Engineer: The plasmid stabilization protein from Methylobacteriaceae offers a mixed surface: greasy helical side chains, acids and amides around them, and a strand with backbone groups open to hydrogen bonding. How does a nanobody satisfy all three?

The target is: MNKTLVFTSGAGRAFWKLPAEVQETLNQKLFLYGLTGEGDVKRLVGVNALRLRDGEYRIVFEESATALTIVAVGHRRSIYR

The starting nanobody is: QWQLVESGGGLVQAGGSLRLSCTASGFAVNLAPMGWYRQTAGNEREWVAFILKNGRTVYADSVKGRFTISRDNAKNTVYLQMNSLKPEDTAVYYCAARVLGRGTFNLRNVLYWGQGTPVTVSS

Computed backbone of the complex, before any changes:
């Protein structure tokens, strides 16, 4: 199933502030995960959310049958604050 | 204005081959994931193959080993070489581009497609 990516307003603003190369890599990894399930993805403890990792960067998202909803984007040291 | 135009569909016997073409205008084919979906009557469109911005290719399990996606940046065209065709491959094939939208309050994918090219594989 090909899933739509949707960013919350805060996650979208954080995404735009990332270096352009990081934006490209994260977008591609999210696309592949939504398309094939491929990726460095783990379920977060205690919440209904998953984390996709790309080097020092993380995306926190919720997954439904039709969409990935991106709720946080950032460097691993700051994303959970 | 972004446009995608498919061609190359037709009637072919099982075991045969076809090559589909998708020519883009308004953007370069190496700037976004490009690929193919197909749709049979009464069903949702399903993805078939994609070529990523960096040139990596991915395929649906049902077509692996039989279909090859490729890209010619000089002609601004994406190809789907379909070999060892089966009646189950009968569908309307759509070229697609997945673009991350910018400049609005929310980011989202925008999926652009052409009008489709029908492929019929007879037994």
């Amino acid at each position: 199933m090909n899933k739509t990516l949707v960013f919350t307003s805060g996650a979208g603003r954080a995404f735009w502030k990332l270096p352009a190369e990081v934006q490209e890599t994260l977008n591609q990894k999210l696309f592949l995960y939504g398309l094939t399930g491929e990726g460095d993805v783990k379920r977060l403890v205690g919440v209904n959310a998953l984390r996709l990792r790309d080097g020092e960067y993380r995306i926190v998202f919720e997954e439904s049958a039709t969409a990935l909803t991106i709720v946080a984007v950032g460097h691993r040291r700051s994303i959970y604050r | 204005q972004w446009q995608l135009v498919e061609s190359g569909g037709g009637l072919v016997q099982a075991g045969g081959s076809l090559r589909l073409s998708c020519t883009a205008s308004g953007f370069a084919v190496n700037l976004a994931p490009m690929g193919w979906y197909r749709q049979t009557a009464g069903n949702e469109r399903e993805w078939v193959a994609f070529i990523l911005k960096n040139g990596r290719t991915v395929y649906a399990d049902s077509v692996k080993g039989r279909f090859t996606i490729s890209r010619d940046n000089a002609k601004n065209t994406v190809y789907l070489q379909m070999n060892s065709l089966k009646p189950e491959d009968t569908a309307v094939y759509y070229c697609a581009a997945r673009v991350l939208g910018r400049g609005t309050f929310n980011l989202r994918n925008v999926l652009y497609w052409g009008q489709g090219t029908p492929v019929t594989v007879s037994s």

Analyst: Every structure here is computed, and every effect on binding is a judgment drawn from a model's rating of the interface, not a measurement. Numbering runs sequentially along each chain, without an antibody scheme. Each variant is compared with the baseline, the best design so far.

Engineer: What does Val58 to Glu do in the binder's CDR2?

Analyst: It is expected to hurt, so valine stays. Val58 rests against target Leu32, and the variant has no reliable pose. A carboxylate probably suits that hydrophobic neighbor poorly.

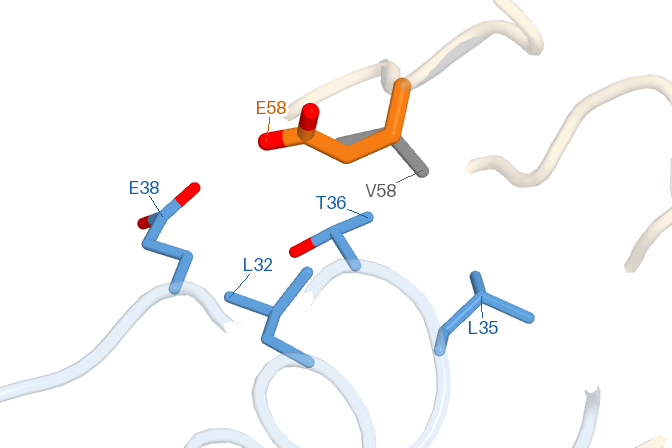
Val58 to Glu, overlaid on the earlier pose near target Leu32 and Glu38, with the old side chain gray, the new orange and target residues blue. These views use one predicted model apiece and draw its polar contacts as dashes; some don't hold up in repeat predictions, and the text doesn't count them.

Engineer: And Asn54 to His, in the same loop?

Analyst: That is predicted to be neutral and is not kept. Either side chain only grazes target Gln28, so little changes.

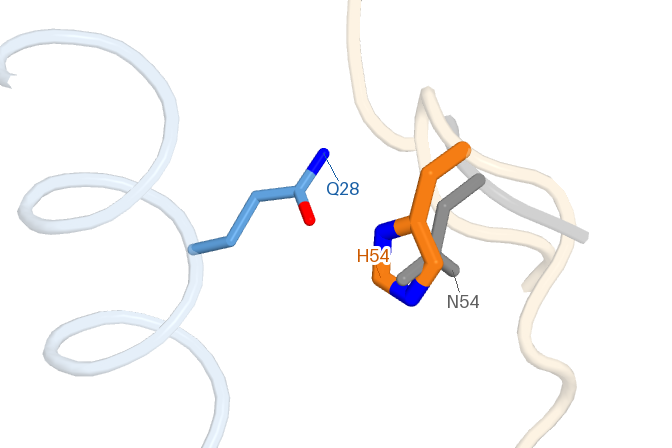
Asn54 to His beside target Gln28.

Engineer: What about Leu52 to Asn in CDR2, with Arg102 to Leu in CDR3?

Analyst: The pair ranks far lower. In the baseline, Leu52 nestles against target Gln28, Phe31 and Leu32, while Arg102 lies on target Trp16 and hydrogen-bonds to Gln23. The variant cannot be placed with confidence. Lost hydrophobic packing or a lost polar contact could be responsible.

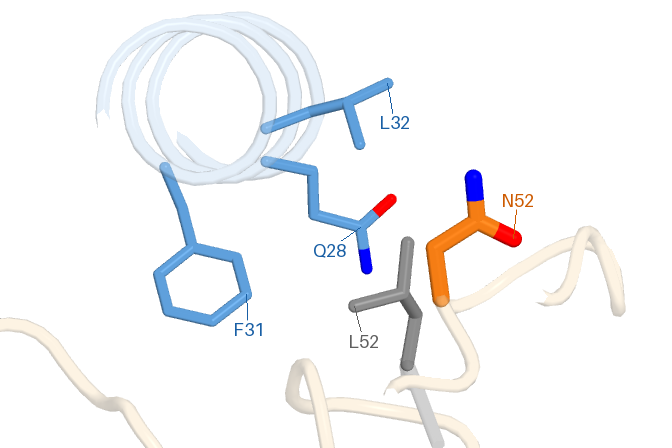
Leu52 to Asn with target Gln28, Phe31 and Leu32.

Engineer: Suppose CDR3 takes Gly101 to Arg and Thr104 to Gly.

Analyst: The variant ranks about level, and the baseline stands. Neither position engages the target consistently, before or after.

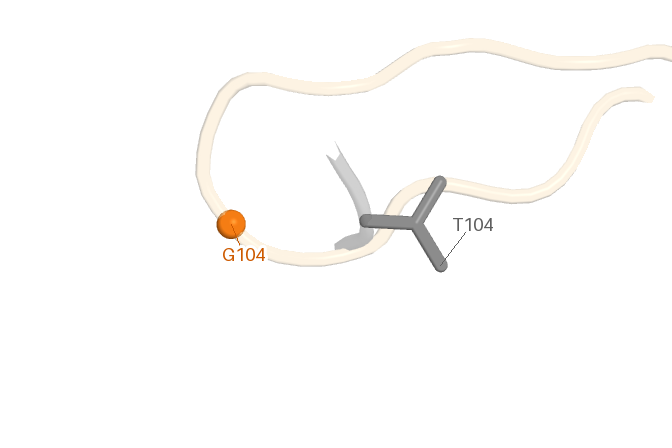
Thr104 to Gly, with the old binder overlaid on the new pose and no target residue close enough to draw.

Engineer: How about Pro33 to Tyr in CDR1, with Arg98 to Gly in CDR3?

Analyst: This outperforms the baseline in silico, and both mutations carry forward. Proline touches only target Phe31. Tyrosine keeps that contact, packs against Asn27 and Gln28, and hydrogen-bonds to Glu24, Asn27 and the Gln28 backbone. Glycine gives up arginine's contact with Phe31 and its hydrogen bonds to target Asn2 and the Lys3 backbone. The tyrosine's gains plausibly outweigh those losses, though this variant alone cannot separate them.

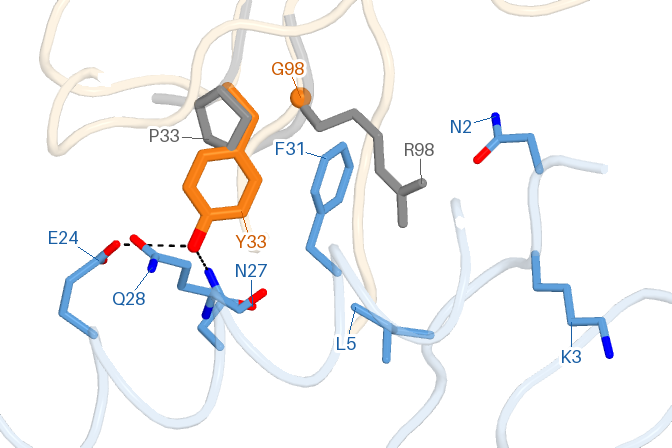
Pro33 to Tyr and Arg98 to Gly with target Asn2, Glu24, Asn27 and Phe31.

Engineer: What happens with Asn109 to Ser in CDR3?

Analyst: It is predicted to be beneficial and joins the baseline. Both residues pair with the backbone of target Leu5 and pack against that residue. Serine drops a contact with target Thr4, while binder Asn106 gains one with target Phe7. The smaller side chain may let the loop settle differently, but the contacts offer no firm explanation.

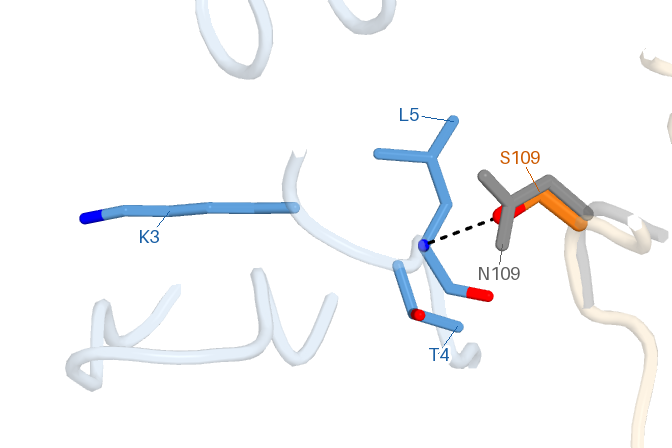
Asn109 to Ser beside target Lys3, Thr4 and Leu5.

Engineer: And Leu111 to Val, further along CDR3?

Analyst: It is expected to be a weaker binder, so leucine stays. Leucine brushes target Asn2, whereas valine makes no lasting contact, and binder Asn106 leaves target Phe7. Such small losses suggest an indirect effect, perhaps on loop shape.

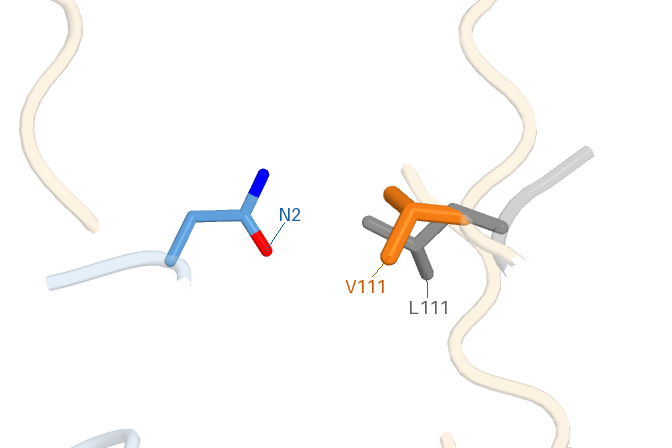
Leu111 to Val near target Asn2.

Engineer: What of Tyr33 to Pro together with Leu107 to Pro in CDR3?

Analyst: That ranks far lower, with no dependable pose. Tyr33's hydrogen bonds to the target helix are no longer possible. Leu107 normally packs against target Phe7 and Phe15 and pairs with the Phe7 backbone. Proline lacks an amide hydrogen and constrains the chain, so it could disrupt that pairing, but either mutation may contribute.

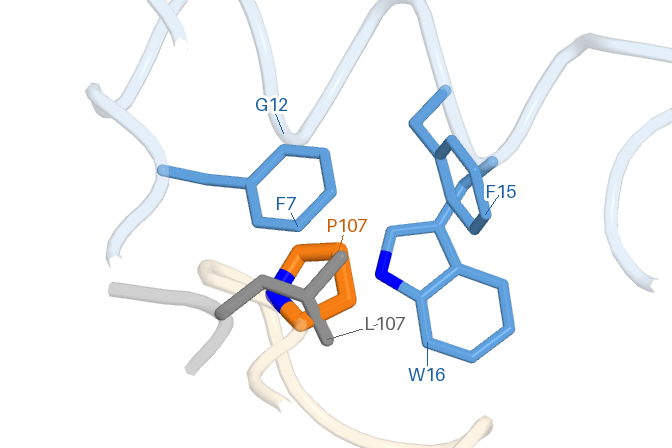
Leu107 to Pro with target Phe7, Phe15 and Trp16.

Engineer: How does Leu52 to His fare alone?

Analyst: It is predicted to be strongly deleterious. Leucine's fit against target Gln28, Phe31 and Leu32 gives way to an uncertain pose. Histidine and the earlier asparagine are both more polar, which suggests that this spot wants a hydrophobic side chain.

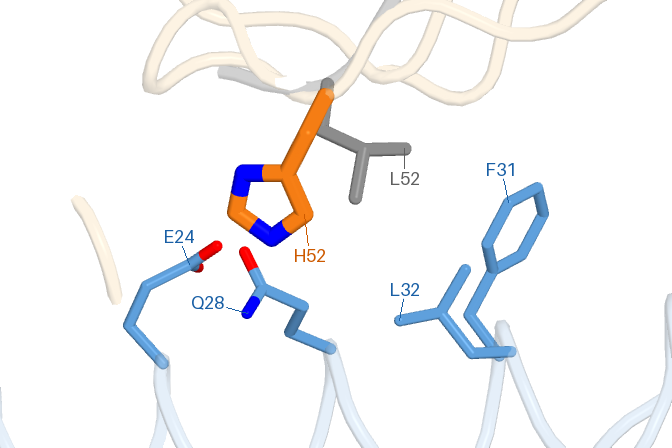
Leu52 to His, overlaid on the earlier pose near target Gln28, Phe31 and Leu32.

Engineer: Take Tyr33 to Thr with Val58 to Trp.

Analyst: The combination underperforms badly in silico, and no convincing pose emerges. Threonine is probably too short to bridge target Glu24 and Phe31 as tyrosine does, and tryptophan may crowd valine's place beside target Leu32. Their shares of the loss are unresolved.

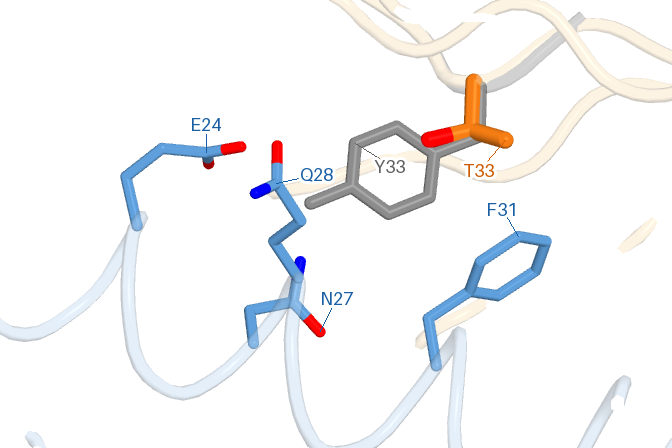
Tyr33 to Thr, overlaid on the earlier pose near target Glu24, Asn27, Gln28 and Phe31.

Engineer: What does Ser109 to Phe do?

Analyst: It is predicted to be neutral, so serine remains. Phenylalanine keeps the backbone pairing with target Leu5, loses serine's additional hydrogen bond there, and reaches target Phe31. The trade appears even.

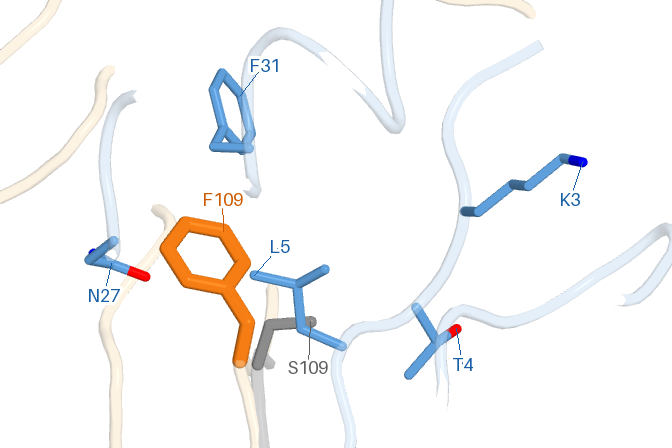
Ser109 to Phe with target Leu5 and Phe31.

Engineer: And Tyr33 to Pro by itself?

Analyst: It is expected to hurt greatly. Proline retains only target Phe31, losing the hydrogen bonds to Glu24, Asn27 and Gln28. Binder Leu52 also slips off target Leu32, and binder Asn106 off target Phe7, although binder Asn54 gains target Gln28. This isolates the tyrosine's value, and suggests that it steadies other contacts too.

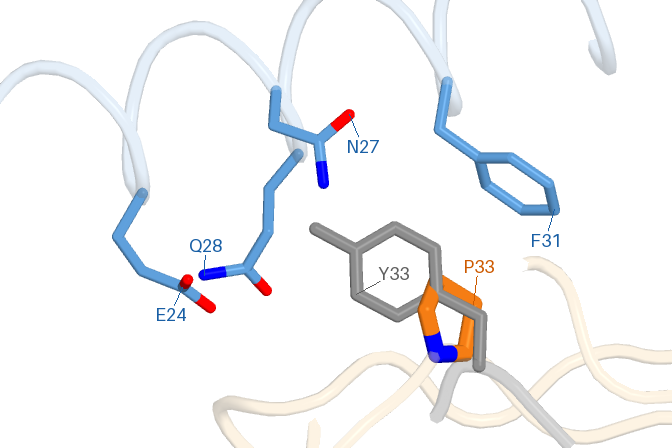
Tyr33 to Pro with target Glu24, Asn27, Gln28 and Phe31.

Engineer: What about Gly98 to Arg?

Analyst: It ranks higher and becomes the baseline. Where glycine has no stable contact, arginine hydrogen-bonds to target Asn27 and lies against Phe31, so the earlier paired gain apparently comes despite the glycine. Binder Asn106 loses target Phe7 here too, which argues against that contact being decisive.

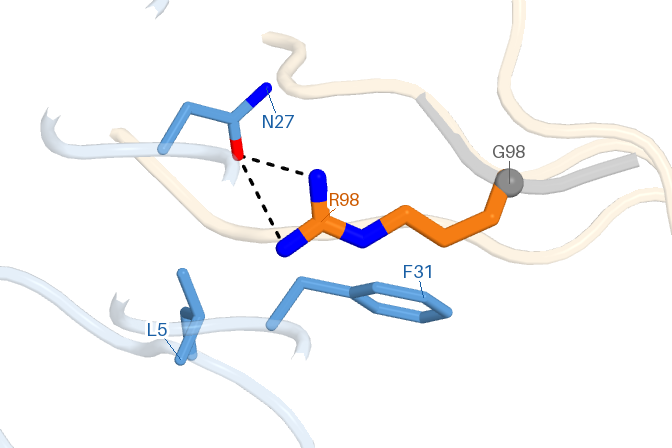
Gly98 to Arg with target Leu5, Asn27 and Phe31.

Engineer: How does Ser109 to Asp compare?

Analyst: It ranks about the same and is not adopted. Aspartate preserves the hydrogen bonding to target Leu5 and touches Thr4, while binder Leu100 gains target Leu5 and Phe7. Extra contacts need not improve a prediction.

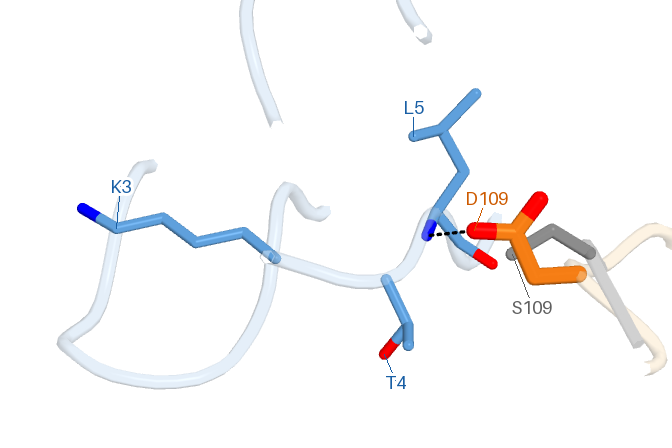
Ser109 to Asp beside target Lys3, Thr4 and Leu5.

Engineer: And Tyr33 to Asn, with Phe105 to Tyr in CDR3?

Analyst: That underperforms in silico. Asparagine touches target Phe31 but makes none of Tyr33's hydrogen bonds, so polarity without reach seems insufficient. Position 105 loses only a glancing contact with target Ser9, making position 33 the likelier cause, though it is not isolated.

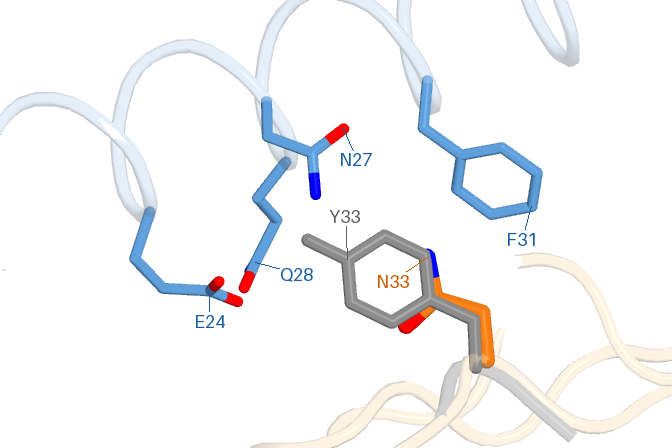
Tyr33 to Asn with target Glu24, Asn27, Gln28 and Phe31.

Engineer: What about Lys53 to Tyr in CDR2, with Ser109 to Phe?

Analyst: It is expected to be a much weaker binder. Tyr53 still touches target Glu24 but cannot form lysine's salt bridge, and binder Tyr33 loses its hold on Glu24 and its packing against Asn27. Phe109 shifts its backbone pairing from target Leu5 to Lys3 and reaches Phe31 and Gly34. Its earlier neutrality points toward the lost charge, but that comparison has Gly98 in the binder, so phenylalanine may share the blame here.

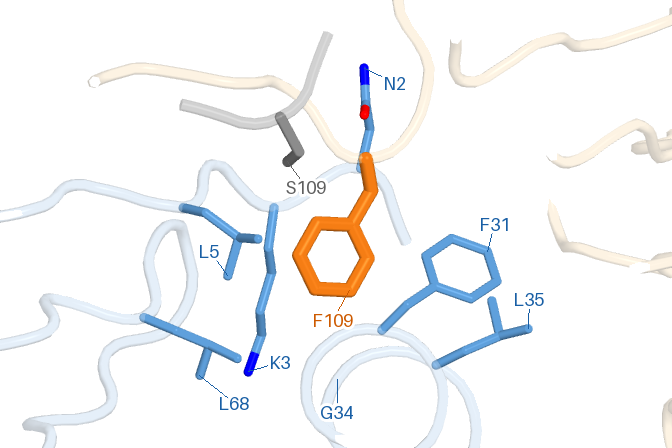
Ser109 to Phe, with the old binder overlaid on the new pose near target Lys3, Leu5, Phe31 and Gly34.

Engineer: Which design comes out best overall?

Analyst: The one carrying Pro33 to Tyr and Asn109 to Ser, with Arg98 restored. It ranks far higher than the start, and its predicted interface is confident.

Its sequence is: QWQLVESGGGLVQAGGSLRLSCTASGFAVNLAYMGWYRQTAGNEREWVAFILKNGRTVYADSVKGRFTISRDNAKNTVYLQMNSLKPEDTAVYYCAARVLGRGTFNLRSVLYWGQGTPVTVSS

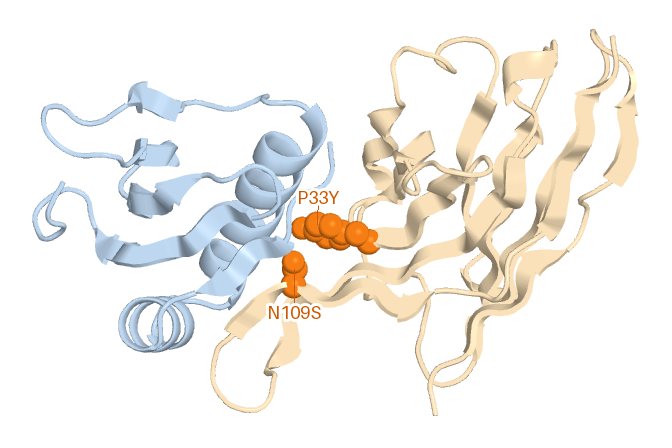
The whole final complex, with the target pale blue, the binder pale orange and side chains that differ from the start as orange spheres.

Engineer: So what does this target want from a binder?

Analyst: The predictions favor hydrophobic cover over target Phe31, Leu32 and Leu35, supplied by binder Leu52 alongside the unvaried framework residues Trp47 and Phe50. Beside it they favor long side chains that both pack and make polar bonds: binder Tyr33 toward target Glu24 and Asn27, Arg98 toward Asn27, and probably Lys53 toward Glu24. Along the strand, binder Leu107 and Ser109 pair with the backbones of target Phe7 and Leu5. At 109, serine ranks above asparagine, with aspartate and phenylalanine each tolerated as single mutations.

The predictions argue against polar residues at 52, an acid at 58, short side chains at 33, glycine at 98 and valine at 111. Proline at 107 and loss of the positive charge at 53 also look risky, though that evidence comes only from paired mutations.